# Side-chain substitutions in a minibinder against acireductone dioxygenase

The starting design is a helical minibinder of 67 residues, modelled against an acireductone dioxygenase from Protostomia. Every structure and every effect on binding described here comes from computational prediction, not from measurement.

Target sequence: MVQAWYMNDDVSEENRQEELHLSPPEFIDLDQLYAKTGVLYWKINADDYEKDELYAKIRSDRGYSYQDNLELSRDRIADYEQKCKIFFTEHIHSDEEIRFVLNGSGYFDVRDHEDKWIRIKVEKNDLIVLPAGIYHRFTLDKKDYIKVIRLFVGEPVWTAINRPADDHPARVRYLQSKA

Starting design: RSLREQGLDAIAESRRVLRYGLGMDNVQRVSIKLHDLRDKLEKEGGNEEVKRQIQELIDRVLAKLLL

The two are predicted to dock like this:
Amino acid sequence: MVQAWYMNDDVSEENRQEELHLSPPEFIDLDQLYAKTGVLYWKINADDYEKDELYAKIRSDRGYSYQDNLELSRDRIADYEQKCKIFFTEHIHSDEEIRFVLNGSGYFDVRDHEDKWIRIKVEKNDLIVLPAGIYHRFTLDKKDYIKVIRLFVGEPVWTAINRPADDHPARVRYLQSKA
Amino acid sequence: RSLREQGLDAIAESRRVLRYGLGMDNVQRVSIKLHDLRDKLEKEGGNEEVKRQIQELIDRVLAKLLL
Repeated sequence: MVQAWYMNDDVSEENRQEELHLSPPEFIDLDQLYAKTGVLYWKINADDYEKDELYAKIRSDRGYSYQDNLELSRDRIADYEQKCKIFFTEHIHSDEEIRFVLNGSGYFDVRDHEDKWIRIKVEKNDLIVLPAGIYHRFTLDKKDYIKVIRLFVGEPVWTAINRPADDHPARVRYLQSKA
Repeated sequence: RSLREQGLDAIAESRRVLRYGLGMDNVQRVSIKLHDLRDKLEKEGGNEEVKRQIQELIDRVLAKLLL
């Protein structure tokens, strides 16, 4: 089950893979997560997704015609530590980011409309959609492993635009939307 | 086979993977191979053009490895 919380902003290379709760912890349920950020979530059985009717409906309703896999681990990613730093650099995309976790786990951090970090823990069976233009970053947790399906409408454009990107059209549209 | 020949073979394979869109499993596999050969060629010295082409392909592969 996906969990989200406002995180402790005292982040370093030494603690970025920790849960980073506030004291006391400030959990955010899925309805509040959507209201604050526009992030969408579904639970899909990763062991049988190819026959899953909900998975098929999500892809059909949202136009996710493209699919590939990405597996992150020390033995599958050369220059693993440097690559992980790149993933953890705050950025936006011009398109929404759709990730379905087949195995492992990690954290997606997203900014709410008050520019506060929300840390989202994703694990097996979690399908998450980050809106186009949302400032976000990713880190593996201490297990250092995740395997995801990446979805996209048509031919993917994976380009990350690092913050600051406040004048980018996708960012402007995101801020004008009702999330 | 020499490291130079291994490098040229990896370059050709990686270009096919990227040109024909042969899937992320292949992209990740050639990424590992390219990085390994770059490191080995760097230790050996020489082969500057092969190393440059390997680095170009590493950059292209890394652009696809975004989460």

The binder meets the target with its second helix and its C-terminal end. Along helix 2, M24 lies against target D68 and N69, while Q28 rests on target L70 and hydrogen-bonds to the backbone of E71 and R76. Further along, I32 covers target R76, I77 and A78, H35 touches A78, and R38 forms a salt bridge with target D79.

Where helix 3 runs into the tail, the binder's backbone makes hydrogen bonds from L62 and L65 to target K83, and from K64 and L66 to target R150. L62 also leans on target K83, and L66 on target W158. The last residue, L67, sits in a pocket lined by target L70, L72, F87, F138 and V148.

Each mutant is made from, and compared with, the best design so far, which we call the template.

## 1. M24Y

With M24Y, the modelled interface deteriorates sharply. Methionine lies along target D68 and N69, but the tyrosine mutant cannot be placed reliably, so there are no new contacts to inspect. A rigid ring with a polar tip may suit this stretch of strand less well than a flexible, nonpolar chain.

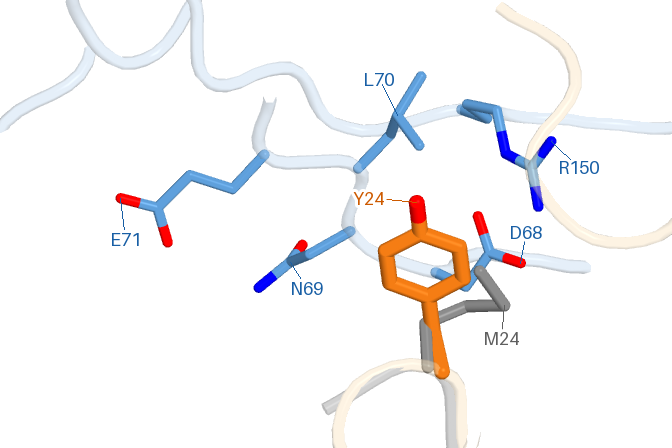
M24Y beside target D68, N69, L70, E71 and R150, with the old side chain in gray, the new one in orange and target residues in blue. In every panel, a dashed line is a polar contact in that particular model; only those that persist from model to model count as bonds in the text.

## 2. M24N/A63W

Combining M24N with A63W makes the modelled interface deteriorate. In the template, M24 contacts target D68 and N69, and A63 only grazes target W158. The mutant has no dependable placement, and either the shorter, polar asparagine or the bulky tryptophan could be responsible.

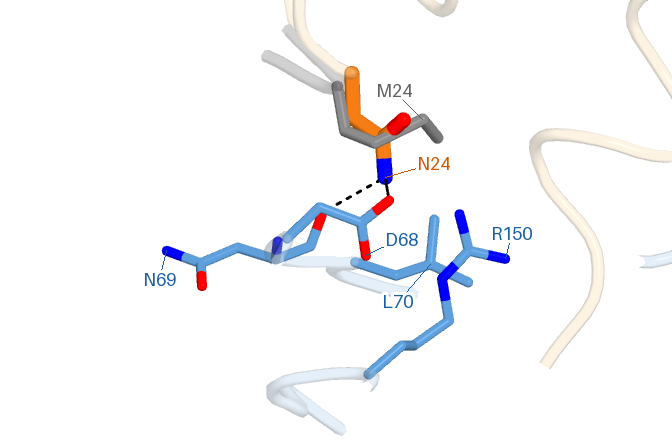
M24N with target D68, N69, L70 and R150.

## 3. L65W

L65W brings a large deterioration in the modelled interface. The leucine's backbone hydrogen-bonds to target K83, whereas with tryptophan the binder's position becomes uncertain. The indole may be too big for the space the tail occupies.

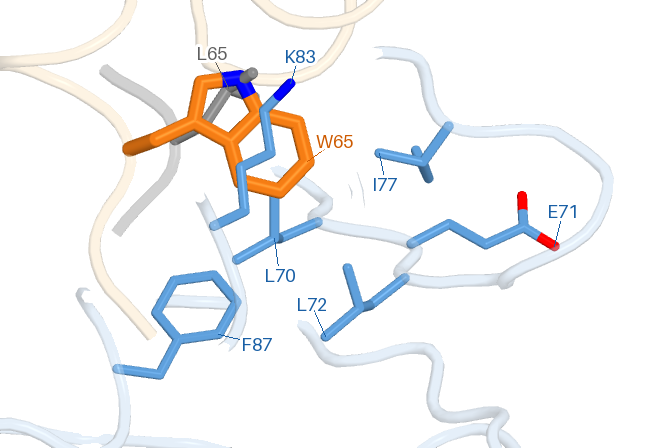
L65W among target L70, E71, L72, I77, K83 and F87.

## 4. L65I

The modelled interface improves with L65I, and this mutant becomes the template. Isoleucine keeps the backbone hydrogen bond to target K83 and adds packing against that lysine. Since it has the same volume as leucine, the gain probably comes from shape: branching nearer the backbone may bring nonpolar surface up to the lysine's aliphatic stem.

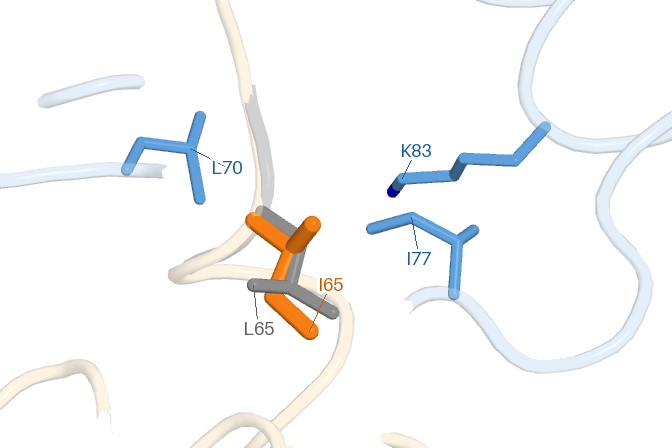
L65I with target L70, I77 and K83.

## 5. Q28Y/L66Y

When Q28Y and L66Y go in together, the modelled interface deteriorates. Y66 reproduces the leucine's contacts with target R150 and W158. Y28 spreads over target L70, R76 and I77 and retains the hydrogen bond to the E71 backbone, but loses the one to R76.

Elsewhere, binder D25 gains a salt bridge to target R76, while binder M24, I32 and R38 let go of target D68, I77 and D79, respectively. This suggests that helix 2 shifts, although neither substitution can be blamed alone.

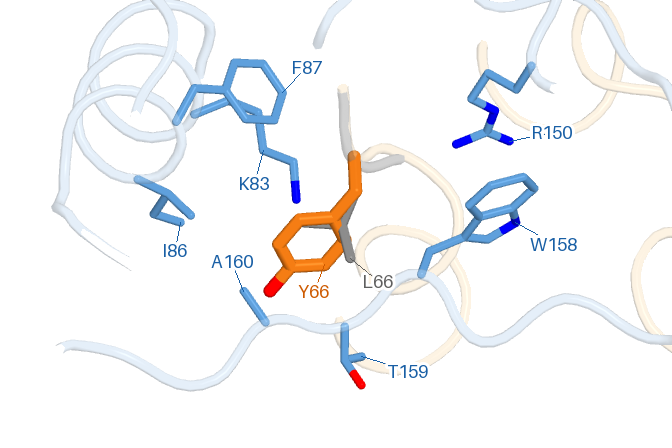
L66Y near target K83, I86, F87, R150 and W158.

## 6. A63E/L67T

A63E/L67T causes the modelled interface to deteriorate severely. In the current template, L67 nestles among target L70, L72, F108, F138 and V148, and A63 just brushes target W158. No trustworthy arrangement emerges for the mutant. A small, polar threonine would probably fill the pocket poorly, but the new charge at 63 may also contribute.

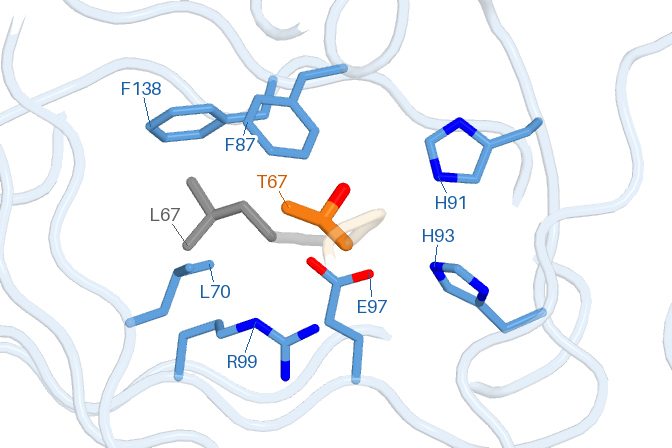
L67T with target L70, F87, H91, H93, E97, R99 and F138.

## 7. K64D

Reversing a charge with K64D, we see the modelled interface deteriorate steeply. K64 bonds to target R150 through its backbone, which aspartate could also do, and the mutant cannot be positioned with any certainty, so the contacts do not explain the loss. Aspartate is a poor helix former and might disturb the end of helix 3.

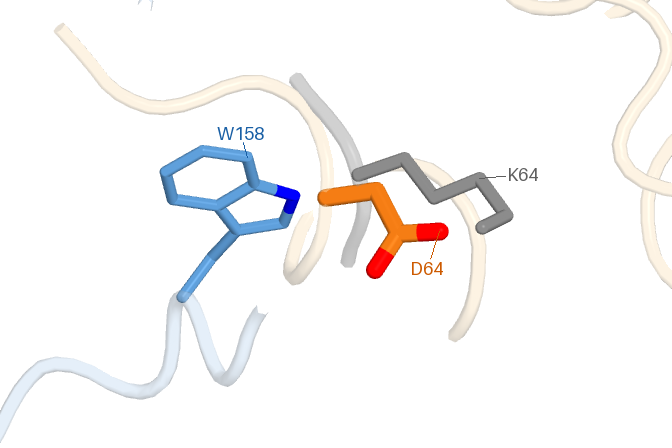
K64D beside target W158.

## 8. M24Q

The modelled interface deteriorates greatly with M24Q. The methionine's fit against target D68 and N69 gives way to an ill-defined complex. Glutamine has similar length and flexibility, which suggests that the trouble is its polar amide.

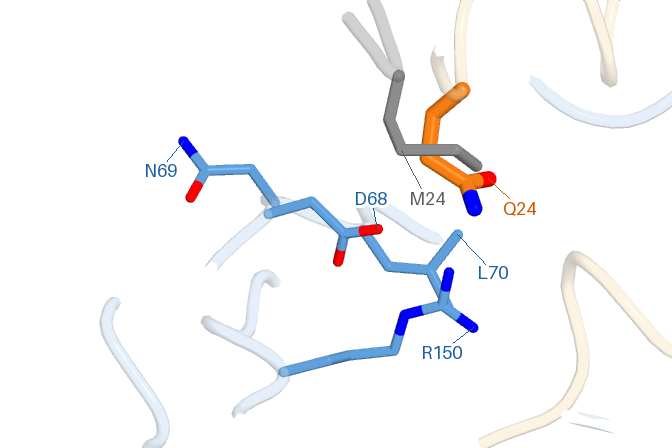
M24Q alongside target D68, N69, L70 and R150.

## 9. L67I

L67I improves the modelled interface and joins L65I in the template. Isoleucine keeps the contacts with target L70, L72, F138 and V148, and touches F87 in place of F108. The side chain is just as hydrophobic as before, so its different branching presumably matches the pocket better.

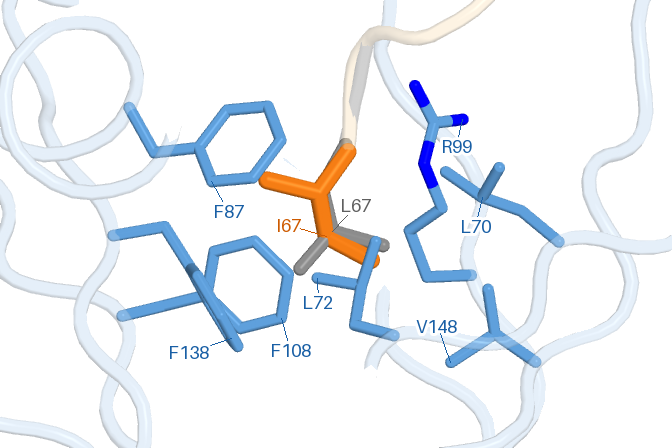
L67I among target L70, L72, F87, R99, F108, F138 and V148.

## 10. M24E

M24E produces a strong deterioration of the modelled interface. No reliable geometry replaces the methionine's contacts with target D68 and N69. A carboxylate would be costly to shield from water here, and D68 may repel it as well.

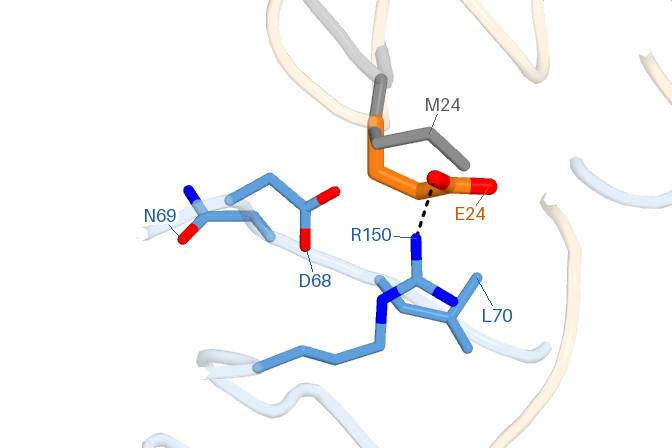
M24E next to target D68, N69, L70 and R150.

## 11. M24H

With M24H, the modelled interface deteriorates heavily. The binder again has no clear placement, so we cannot tell whether histidine reaches target D68 and N69. Every replacement tried here is more polar than methionine, which points to a preference for a pliable, nonpolar side chain.

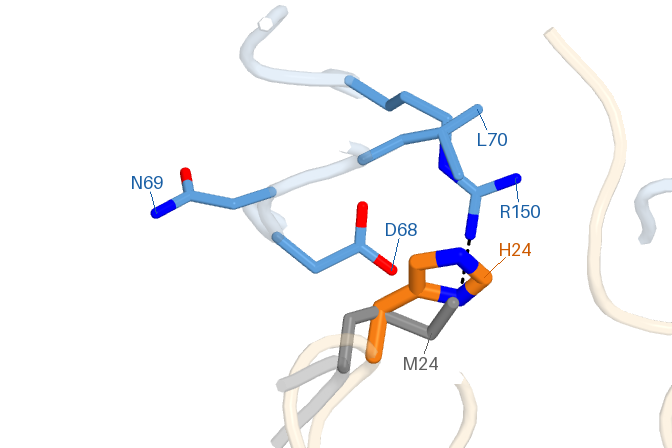
M24H with target D68, N69, L70 and R150.

## 12. L62F

L62F leaves the modelled interface essentially unchanged, and the template keeps its leucine. In that template, position 62 contributes only a backbone hydrogen bond to target K83. Phenylalanine preserves it and also settles against target K83 and I86, but the extra contact seems to buy little.

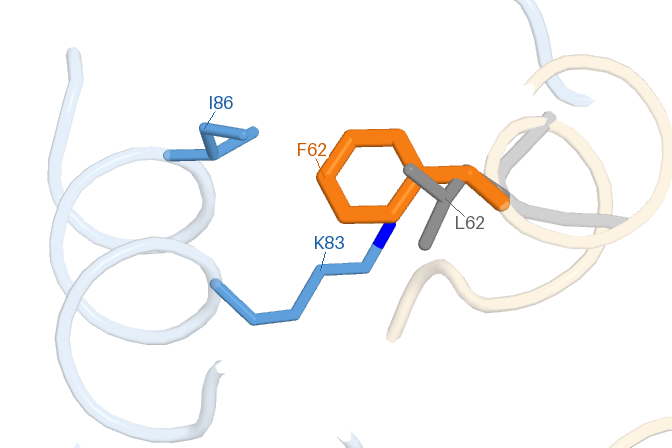
L62F beside target K83 and I86.

## 13. Q28H

Q28H makes the modelled interface deteriorate sharply. Histidine holds on to the backbone of target R76, but gives up the hydrogen bond to E71 and the contact with L70. Binder I32 also comes away from target I77 and A78. A new salt bridge from binder D25 to target R76, and contact between binder L62 and target K83, do not compensate. Glutamine's flexible amide appears able to span the E71 and R76 backbones in a way that neither histidine nor tyrosine does.

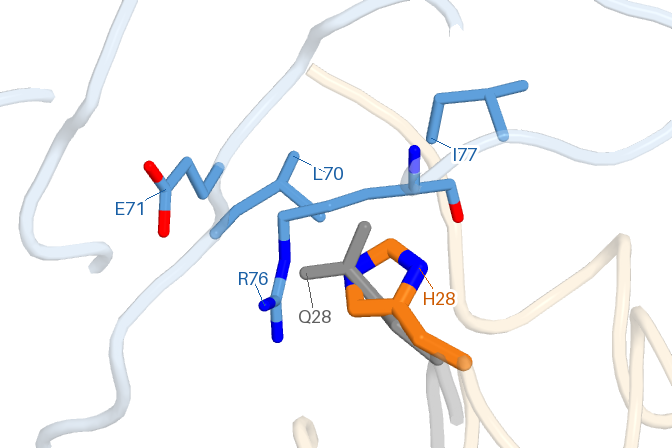
Q28H with target L70, E71, R76 and I77.

## 14. M24Q/K64L

For M24Q/K64L, the modelled interface deteriorates by a wide margin. Locally little looks amiss: Q24 touches target D68, N69 and now R150, and L64 retains the backbone bond to R150. However, binder Q28 loses its contact with target L70, and binder R38 its salt bridge to D79. M24Q is already very unfavorable alone, so this pair says little about leucine at 64.

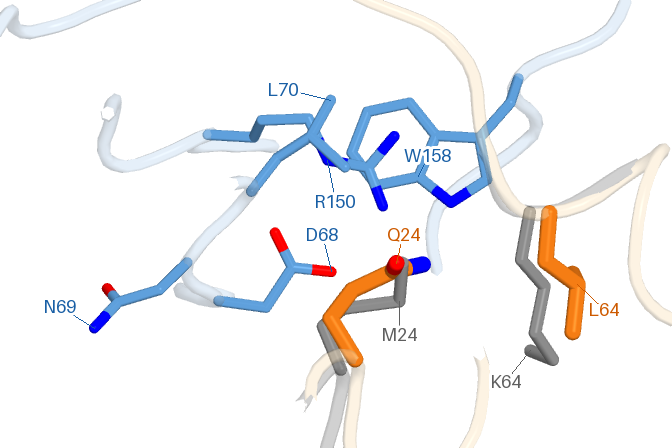
M24Q/K64L with target D68, N69, L70, R150 and W158.

## 15. L62D/L66Q

With L62D/L66Q the modelled interface improves, and both substitutions enter the template. D62 keeps the backbone bond to target K83, and its negative charge may be welcome near that lysine. Q66 preserves the backbone bond to target R150 and the contact with W158, and also reaches target H93, a polar neighbor that may suit an amide. Neither substitution is tested alone, so the credit belongs to the pair.

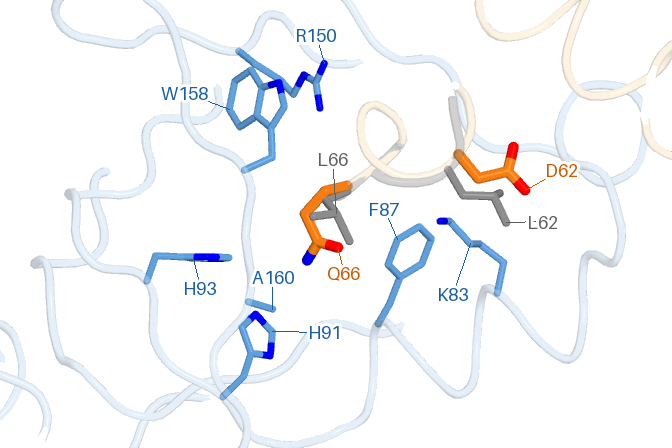
L62D/L66Q near target K83, F87, H91, H93, R150 and W158.

## 16. I67Q

I67Q leads to a severe deterioration of the modelled interface, and isoleucine stays. In the template, I67 contacts target L70, L72, F87, F138 and V148, and its backbone now hydrogen-bonds to target R99. Glutamine trades all of this for a contact with target H91. Binder D62 gains a salt bridge to target K83, but D62 and I65 lose their backbone bonds to that lysine, and I65 no longer rests against it. A hydrophobic anchor at 67 apparently helps hold the tail in place.

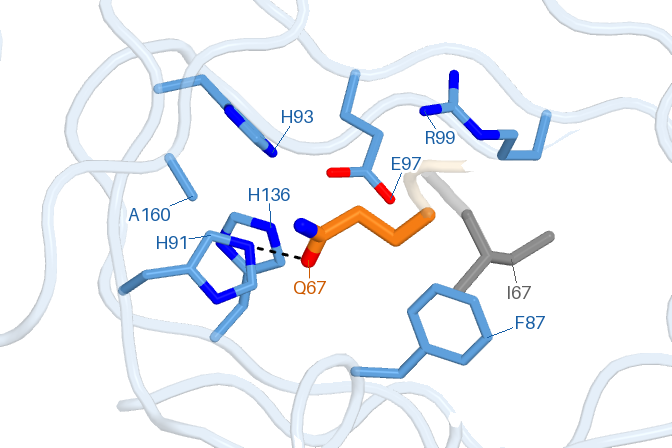
I67Q with target F87, H91, H93, E97, R99, H136 and A160.

## The final design and what the target wants

The best design of the series carries L62D/L65I/L66Q/L67I. Its modelled interface is far better than that of the start and is predicted with confidence.

Final sequence: RSLREQGLDAIAESRRVLRYGLGMDNVQRVSIKLHDLRDKLEKEGGNEEVKRQIQELIDRVDAKIQI

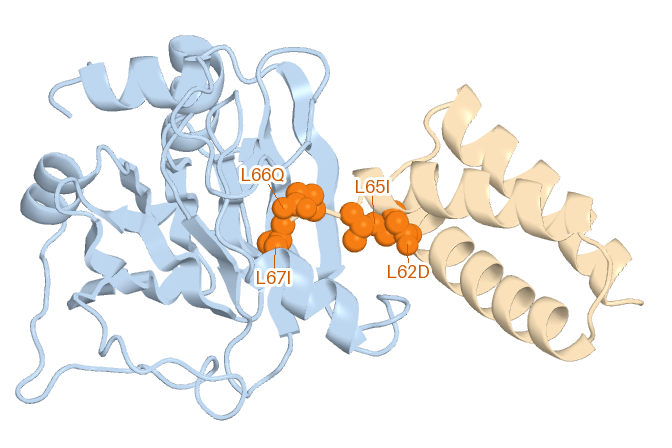
The whole final complex, with the target in pale blue, the binder in pale orange and the side chains that differ from the start as orange spheres.

The predictions favor a binder anchored by a hydrophobic residue at 67, in the pocket formed by target L70, L72, F87, F138 and V148. Isoleucine does better than leucine both there and at 65, beside target K83. Around this anchor, the backbone at 62 and 64 through 67 should stay within hydrogen-bonding reach of target K83, R150 and R99. Positions 62 and 66 need not be hydrophobic: aspartate and glutamine together are preferred to the leucines, while an aromatic ring at 62 makes no clear difference.

On helix 2, the predictions favor methionine at 24, against target D68 and N69, and glutamine at 28, bridging the backbone of target E71 and R76. Binder I32 and H35 extend the contact to target A78, though neither is varied here. The changes to avoid are polar or aromatic replacements at 24, rings at 28, aspartate at 64, tryptophan at 65 and polar side chains at 67.